The target was a tail fiber assembly protein from Enterobacteriaceae.

Target sequence: MVVNIILWDGEDNGFAKDIDGELIAIPEDIQVGIGWSYDGEKFTSPPEPNKTKEQLIQEANLEKEGRINSANEYMNSKQWPGKAAIGRLKGEELAQYNLWLDYLDALEAVDTSTAPEIDWPQQPE

Starting antibody Fv, with heavy (HC) and light (LC) chains each numbered sequentially: VH: QVQLVQSGAEVKKPGASVKVSCKAFGYTFTDDSMHWVRQAPGQGLEWVGWIRPDDGRIRYAQKFQGRVTMTRDTSISTAYMELSRLRSDDTAVYYCARNEYYRHWALDSWGQGTMVTVSS VL: DIQMTQSPSSVSASVGDRVTIACQASQYLFGYLNWYQQRPGKAPQLLIYKTSNLESGVPSRFSGSGSGTDFTLTINSLQPEDFATYYCQQGSNLPLTFGGGTKLEIK

In silico complex, binder last:
């Protein structure tokens, strides 16, 4: 296991024999971190930690909030809520605003207890 | 090490059906979803659908709705895709692919592919 | 469905070059963008998931970046084995959709 990463000029001034472990040069094009494994040929990142069901649900709730916020930001960038309030939103834009409100309702209704395989509502085109 | 091994190539006439199998090795089959993706000769990748092996939940791409059936047999760690009423434009390599649940719909392991040829 | 636009459709480059492949989505992906390599006659292989996470065993000369709707795959110091077609794929919503692919030819 990779336990330390150092900058070294390769000069053997007795430095290498004081190291407890094996010194392995990292090729320039390879990303390596502490905790990675080495099999004598290549470096491999550690596996992702297992997540509990509760952690997966928490992540899904954050994703749900992010999707809701993104939809609201989009509608606000179009000034649709303000235009609707003063009667300036009409025709195709009004129809689109209603579809996005339906999308918000569908997002709010998502049951995140089915994490991680959530079939998120489709955003309006 | 994760390995997905698919059934062999098939040659079919228009109007027939084909059933492709995908046997999983090296992981707990019911932990992760299985997807089916096809590739017509010289073309890109097209998602067909997925199955959740633990309970059999499915979702199919709209294009295949009514013609595709995805099933699994958890006792032998095998997923199946059946495509009916075959047409010449269904000629493609059909891949099974696993989505390990940490990877958010990324397809981390793929079968070797099954060539399905539909010709008169 | 989320439309994925990938560019260029093909590129020729020399061993040692740096290559960048672009992928653009029709809507916000929330970082759920994956990259695949497909060598001729082989199944696709996952390179990068969730924008920038390297799959185990993938050389570090591959990197991914981007946000929102715009993402890139970069290959530093191109090697002969990198001759392949590269696909992006969004994992934000079902159905899963792929870019049209970028064929990388090594001179």
């Amino acid at each position: 296991m990779v336990v330390n990463i150092i900058l070294w000029d390769g000069e053997d001034n007795g430095f290498a024999k004081d190291i407890d472990g094996e010194l392995i040069a990292i090729p320039e094009d390879i990303q390596v971190g502490i905790g990675w494994s080495y099999d004598g040929e290549k470096f491999t990142s550690p596996p992702e930690p297992n997540k509990t069901k509760e952690q997966l649900i928490q992540e899904a709730n954050l994703e749900k909030e992010g999707r809701i916020n993104s939809a609201n930001e989009y509608m606000n960038s179009k000034q649709w809520p303000g235009k609707a309030a003063i009667g300036r939103l009409k025709g195709e834009e009004l129809a689109q605003y209603n579809l996005w409100l339906d999308y918000l309702d569908a997002l709010e209704a998502v049951d995140t207890s089915t994490a991680p395989e959530i079939d998120w509502p489709q955003q309006p085109e | 090490q994760v390995q997905l091994v698919q059934s062999g190539a098939e040659v079919k006439k228009p109007g027939a059906s084909v059933k492709v199998s995908c046997k999983a090795f090296g992981y707990t089959f019911t932990d992760d979803s299985m997807h089916w993706v096809r590739q017509a000769p010289g073309q890109g990748l097209e998602w067909v659908g997925w199955i959740r092996p633990d309970d059999g939940r499915i979702r199919y791409a709209q294009k295949f709705q009514g013609r595709v059936t995805m099933t699994r047999d958890t006792s032998i760690s095998t997923a199946y895709m059946e495509l009916s009423r075959l047409r010449s434009d269904d000629t493609a390599v059909y891949y099974c692919a696993r989505n390990e649940y940490y990877r958010h719909w990324a397809l981390d392991s793929w079968g070797q592919g099954t060539m399905v040829t539909v010709s008169s | 469905d989320i439309q994925m636009t990938q560019s260029p459709s093909s590129v020729s480059a020399s061993v040692g070059d740096r290559v960048t492949i672009a992928c653009q989505a029709s809507q916000y992906l929330f970082g759920y963008l994956n990259w695949y390599q497909q060598r001729p006659g082989k199944a696709p292989q996952l390179l990068i998931y969730k924008t920038s996470n390297l799959e185990s065993g993938v050389p570090s000369r591959f990197s991914g970046s981007g946000s929102g709707t715009d993402f890139t795959l970069t290959i530093n110091s191109l090697q002969p084995e990198d001759f392949a077609t590269y696909y992006c794929q969004q994992g934000s919503n079902l159905p899963l959709t792929f870019g049209g692919g970028t064929k990388l030819e090594i001179k």

Every structure and binding outcome here came from computation rather than experiment.

The first mutant changed HC R to N at position 59 and LC S to E at position 92, and computed binding went down sharply. HC R59 in CDR-H2 had formed a salt bridge with target D119, and LC S92 in CDR-L3 had hydrogen-bonded to target R67. The mutant could not be placed reliably, and either change may have been responsible. The starting design remained the parent.

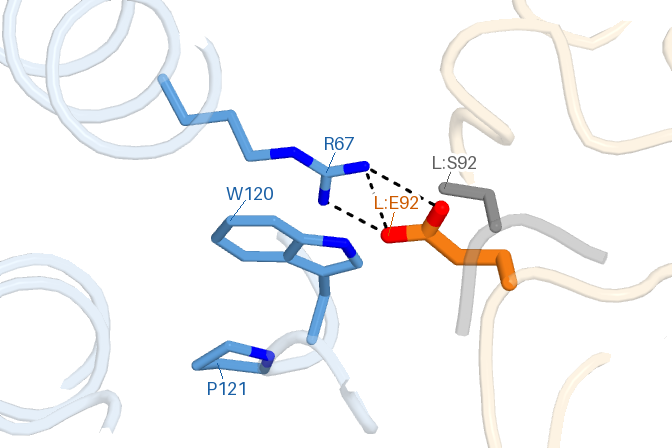
LC S to E at position 92 near target R67, W120 and P121, with the old side chain gray, the new orange and target residues blue. Each close-up shows one of several predicted models, with close polar atoms joined by dashes; some don't hold up in repeat predictions, and the text doesn't count them.

Three LC changes, Y to F at position 28, Y to R at position 49 and N to D at position 93, ranked far lower and left the binding mode uncertain. LC Y28 had only grazed target S70, but framework LC Y49 had hydrogen-bonded to target E48, and LC N93 to target R67 and the backbone of W120 and P121. Aspartate lacks asparagine's hydrogen-bond donor, which may have mattered.

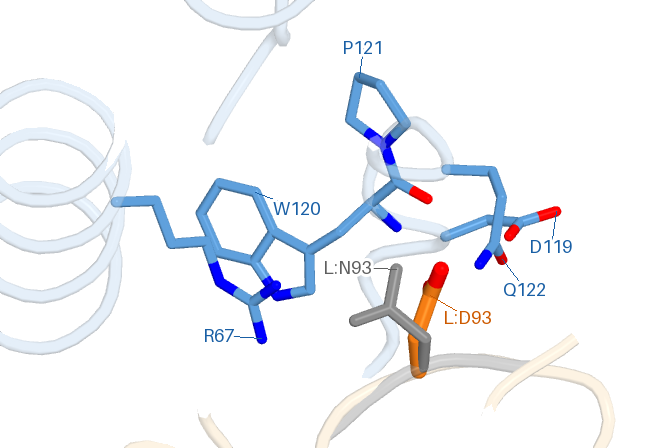
LC N to D at position 93, overlaid on the parent's pose near target R67, W120 and P121.

In CDR-H3, HC H to P at position 104 and HC L to F at position 107 raised computed binding, giving a new parent. Neither old residue had made steady contact, and of the new pair only HC P104 brushed target P116. Elsewhere, HC R57 gained a hydrogen bond to the target E117 backbone and LC L94 packed against target D119, although LC R61 lost its salt bridge to target D29. The benefit may have come indirectly, through loop shape.

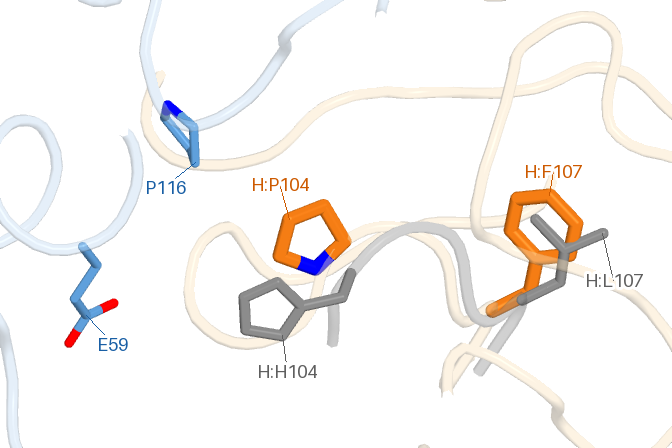
HC H to P at position 104 and L to F at position 107, with target E59 and P116.

With HC Y to K at position 102 and LC S to L at position 56, computed binding held about level, and the parent was kept. HC Y102 had packed against target P49 and K51 and hydrogen-bonded to the backbone of P49 and N50. Lysine bonded to the target E48 backbone instead, perhaps compensating. LC position 56 made no lasting contact either way.

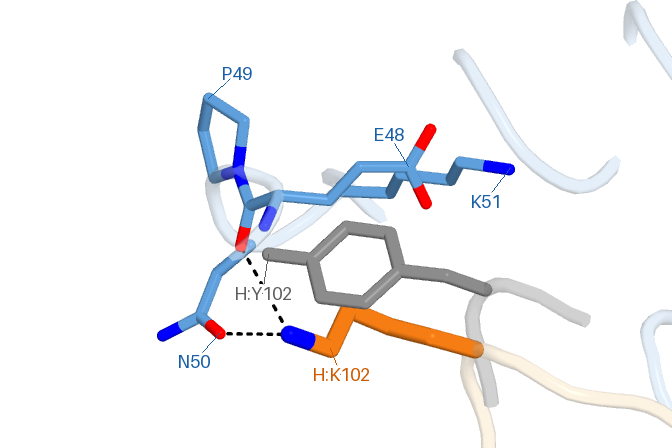
HC Y to K at position 102 beside target E48 through K51.

Combining HC Y to P at position 102 with LC N to S at position 93 ranked far lower, with no dependable placement. Proline could not have offered tyrosine's hydrogen-bond donors to the target loop around P49, and serine was probably too short to link target R67, W120 and P121.

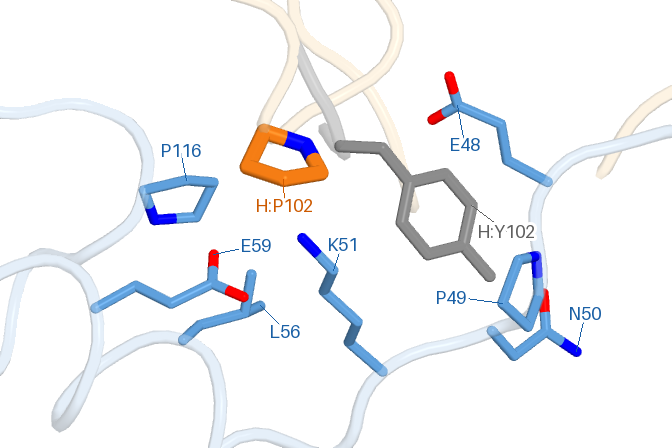
HC Y to P at position 102, overlaid on the parent's pose near target E48 through K51.

After HC I to T at position 58, HC N to G at position 99 and LC F to W at position 30, computed binding went up, and all three were carried forward. Neither HC site touched the target steadily, before or after. In CDR-L1, the larger ring of LC W30 kept the packing against target R67 and S70 and extended it to G66. Covering this glycine on the helix plausibly helped, though the change was not tested alone.

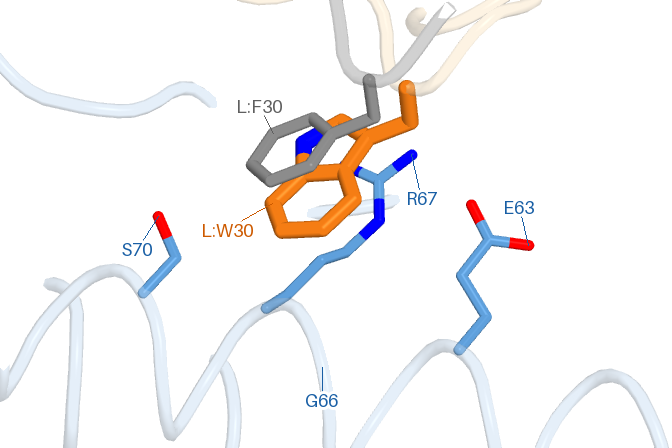
LC F to W at position 30 with target E63, G66, R67 and S70.

A mutant with HC Y to F at position 101 and LC S to R at position 92 ranked far below the parent and yielded no trustworthy complex. HC Y101 had rested against target L56 and hydrogen-bonded to the P49 backbone. Removing its hydroxyl could have hurt, as could placing a positive charge next to target R67.

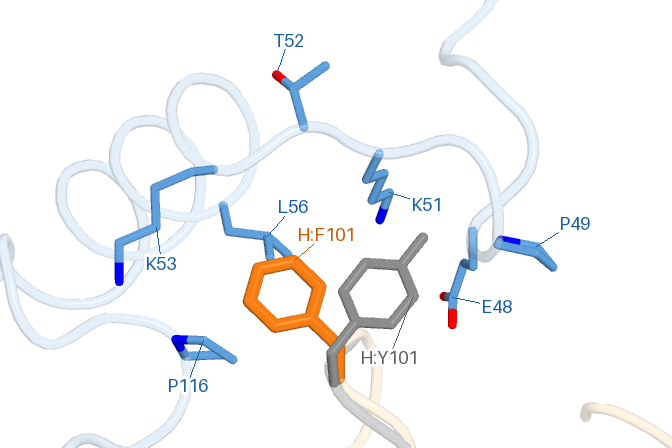
HC Y to F at position 101, overlaid on the parent's pose near target P49, K53 and L56.

Changing HC Y to S at position 101 and HC Y to F at position 102 sent computed binding steeply down. HC S101 lost the contacts with target P49 and L56 and only skimmed P116, while HC F102 kept target E48 but lost P49. New LC contacts with target W36, S45 and E48 apparently did not offset the thinner CDR-H3 interface.

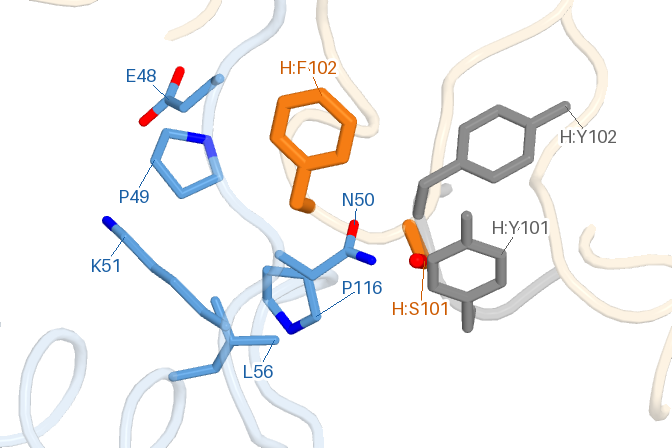
HC Y to S at position 101 and Y to F at position 102, with target E48, P49, L56 and P116.

HC W to N at position 50 with LC Y to N at position 32 ranked about the same and was not adopted. HC N50 gave up most of the packing against target E117, and LC N32 kept only the hydrogen bond to target E63. HC arginines may have compensated, as R52 and R59 now lay against target E117 and HC R57 formed a salt bridge with target D119.

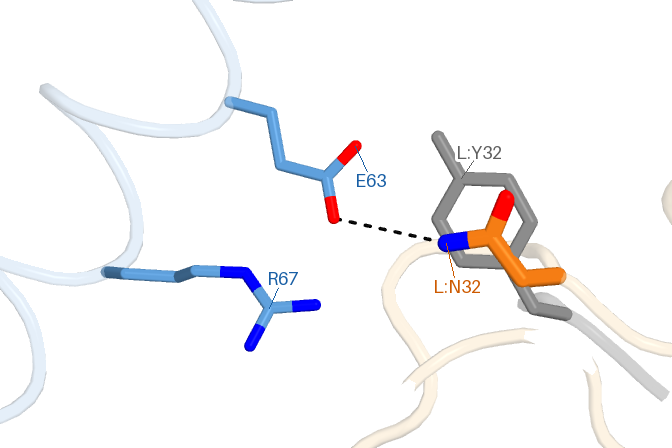
LC Y to N at position 32 with target E63 and R67.

For HC S to E at position 33 and HC R to K at position 57, computed binding dropped greatly, and no reliable arrangement emerged. Both original residues had lightly touched target E117, and HC R57 also target T114. Such faint contacts did not explain the drop, although the new glutamate may have repelled target E117.

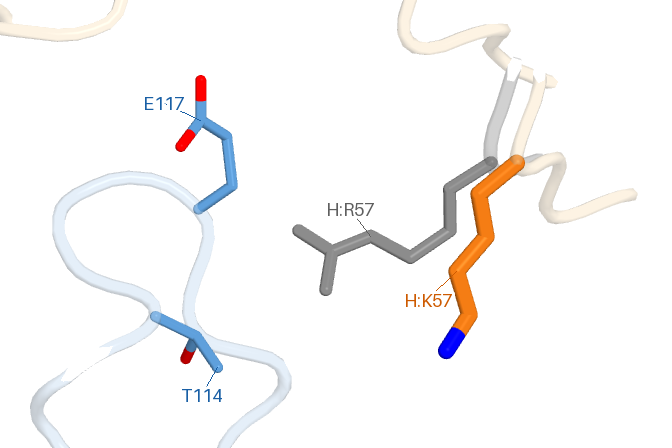
HC R to K at position 57, overlaid on the parent's pose near target T114 and E117.

The mutant carrying HC D to N at position 55 and HC Y to H at position 102 ranked higher and became the parent. HC position 55 had no steady contact in either form. Where tyrosine had packed against target E48 and P49, HC H102 met target N50 and hydrogen-bonded to the K51 backbone. Neighboring HC Y101 left target P49 and L56 to pack against P116 and hydrogen-bond to K53 and the A115 backbone. The smaller ring may have allowed this rearrangement.

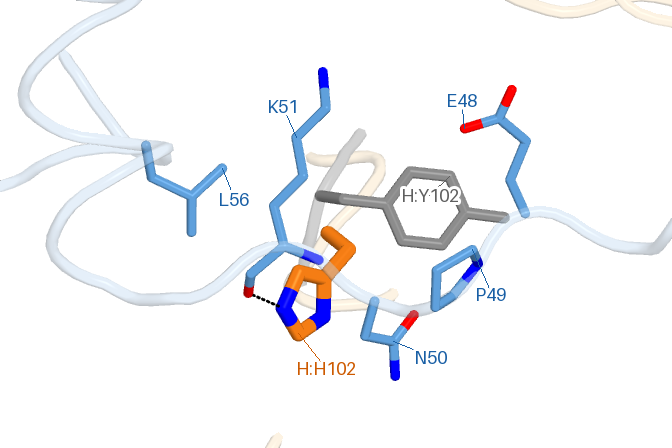
HC Y to H at position 102 with target E48 through K51 and L56.

LC Q to Y at position 27 and LC S to Y at position 92 lowered computed binding greatly, leaving the geometry unresolved. LC Q27 had lain against target Q123, and LC S92 had hydrogen-bonded to target R67. Crowding at LC position 92 would fit the earlier results with glutamate and arginine, though each came with another change.

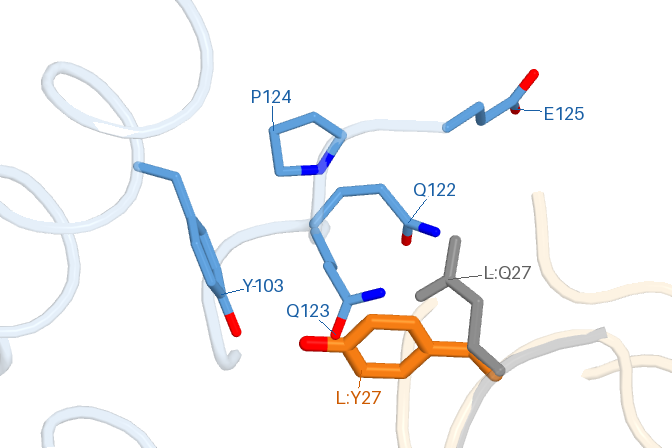
LC Q to Y at position 27, overlaid on the parent's pose near target Q122 through E125.

Pairing LC W to V at position 30 with LC S to Q at position 92 ranked far lower, without a credible placement. Valine was probably too small to cover target G66, R67 and S70, and glutamine may have been too long to preserve serine's bond to target R67.

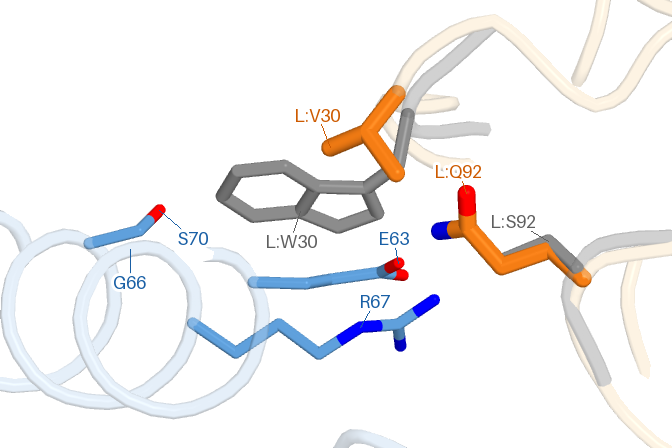
LC W to V at position 30 and S to Q at position 92, overlaid on the parent's pose near target G66, R67 and S70.

With LC Y to W at position 32 and LC T to I at position 51, computed binding rose, and both changes were kept. Like the tyrosine, LC W32 packed against and hydrogen-bonded to target E63, while LC position 51 in CDR-L2 still made no steady contact. The unchanged contacts did not explain the gain.

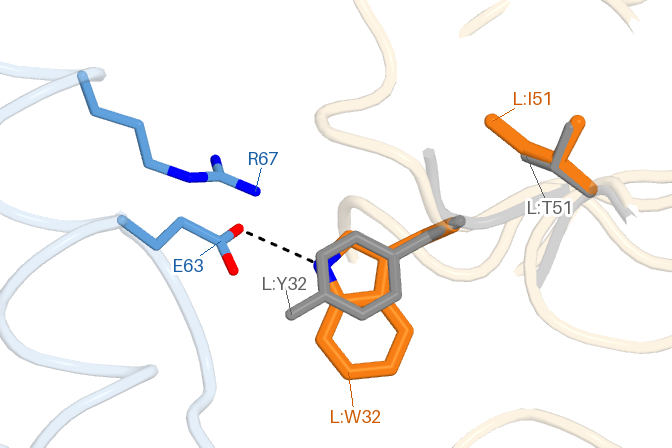
LC Y to W at position 32 and T to I at position 51 with target E63 and R67, the old binder overlaid on the new pose.

Reverting HC H to Y at position 102 and LC W to F at position 30 ranked far lower. The binder shifted, and LC F30 no longer reached target G66. HC Y102 packed against target E48, P49 and L56 without bonding to K51, and HC Y101 lost target K53, A115 and P116. This suggested that HC H102, LC W30 or both had contributed to the earlier gains.

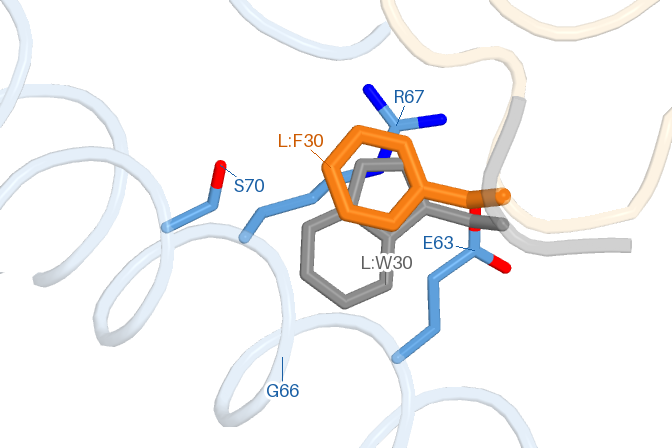
LC W to F at position 30 with target E63, G66, R67 and S70.

When LC W to Y at position 30 was combined with LC N to W at position 93, computed binding went down sharply and the complex could not be modelled with confidence. Tyrosine offered less surface for the target helix, and tryptophan probably could not reproduce asparagine's hydrogen bonds to target R67, W120 and P121.

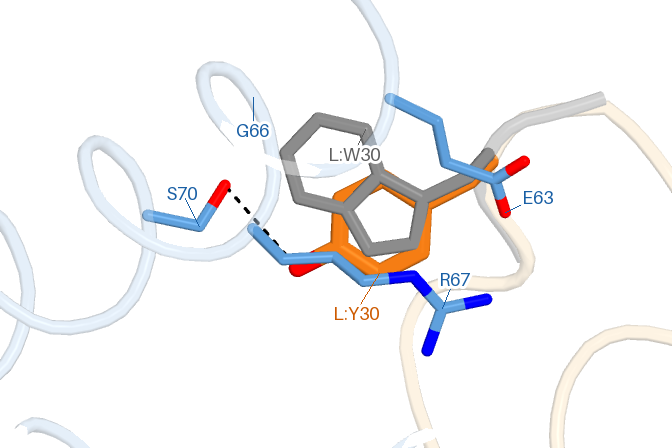
LC W to Y at position 30 with target E63, G66, R67 and S70.

The best design carried HC N55, T58, G99, H102, P104 and F107 with LC W30, W32 and I51. It ranked far higher than the start, and its interface was predicted with confidence.

Final sequence: VH: QVQLVQSGAEVKKPGASVKVSCKAFGYTFTDDSMHWVRQAPGQGLEWVGWIRPDNGRTRYAQKFQGRVTMTRDTSISTAYMELSRLRSDDTAVYYCARGEYHRPWAFDSWGQGTMVTVSS VL: DIQMTQSPSSVSASVGDRVTIACQASQYLWGWLNWYQQRPGKAPQLLIYKISNLESGVPSRFSGSGSGTDFTLTINSLQPEDFATYYCQQGSNLPLTFGGGTKLEIK

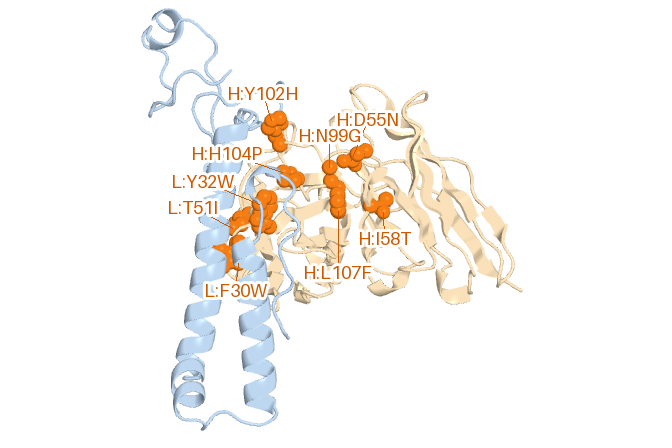
The final complex, with the target pale blue, the binder pale orange and side chains differing from the start as orange spheres.

Although no change was tested alone, the predictions favored broad aromatic rings on the target helix, with LC W30 over target G66, R67 and S70 and LC W32 at target E63. They favored compact polar residues in CDR-L3, where LC S92 and N93 bonded to target R67 and LC N93 also held the target W120 and P121 backbone. In CDR-H3 they favored hydrogen-bonding rings, HC Y101 toward target K53 and A115 and HC H102 toward target N50 and K51, with HC P104 and W105 against target P116 and E117. HC R52 and R59 supplied positive partners for target E117 and D119. The changes to avoid, each seen in mutants with far lower computed binding, were larger side chains at LC position 92, smaller ones at LC position 30, replacement of LC N93, HC R59 or HC Y101, and an added negative charge near target E117.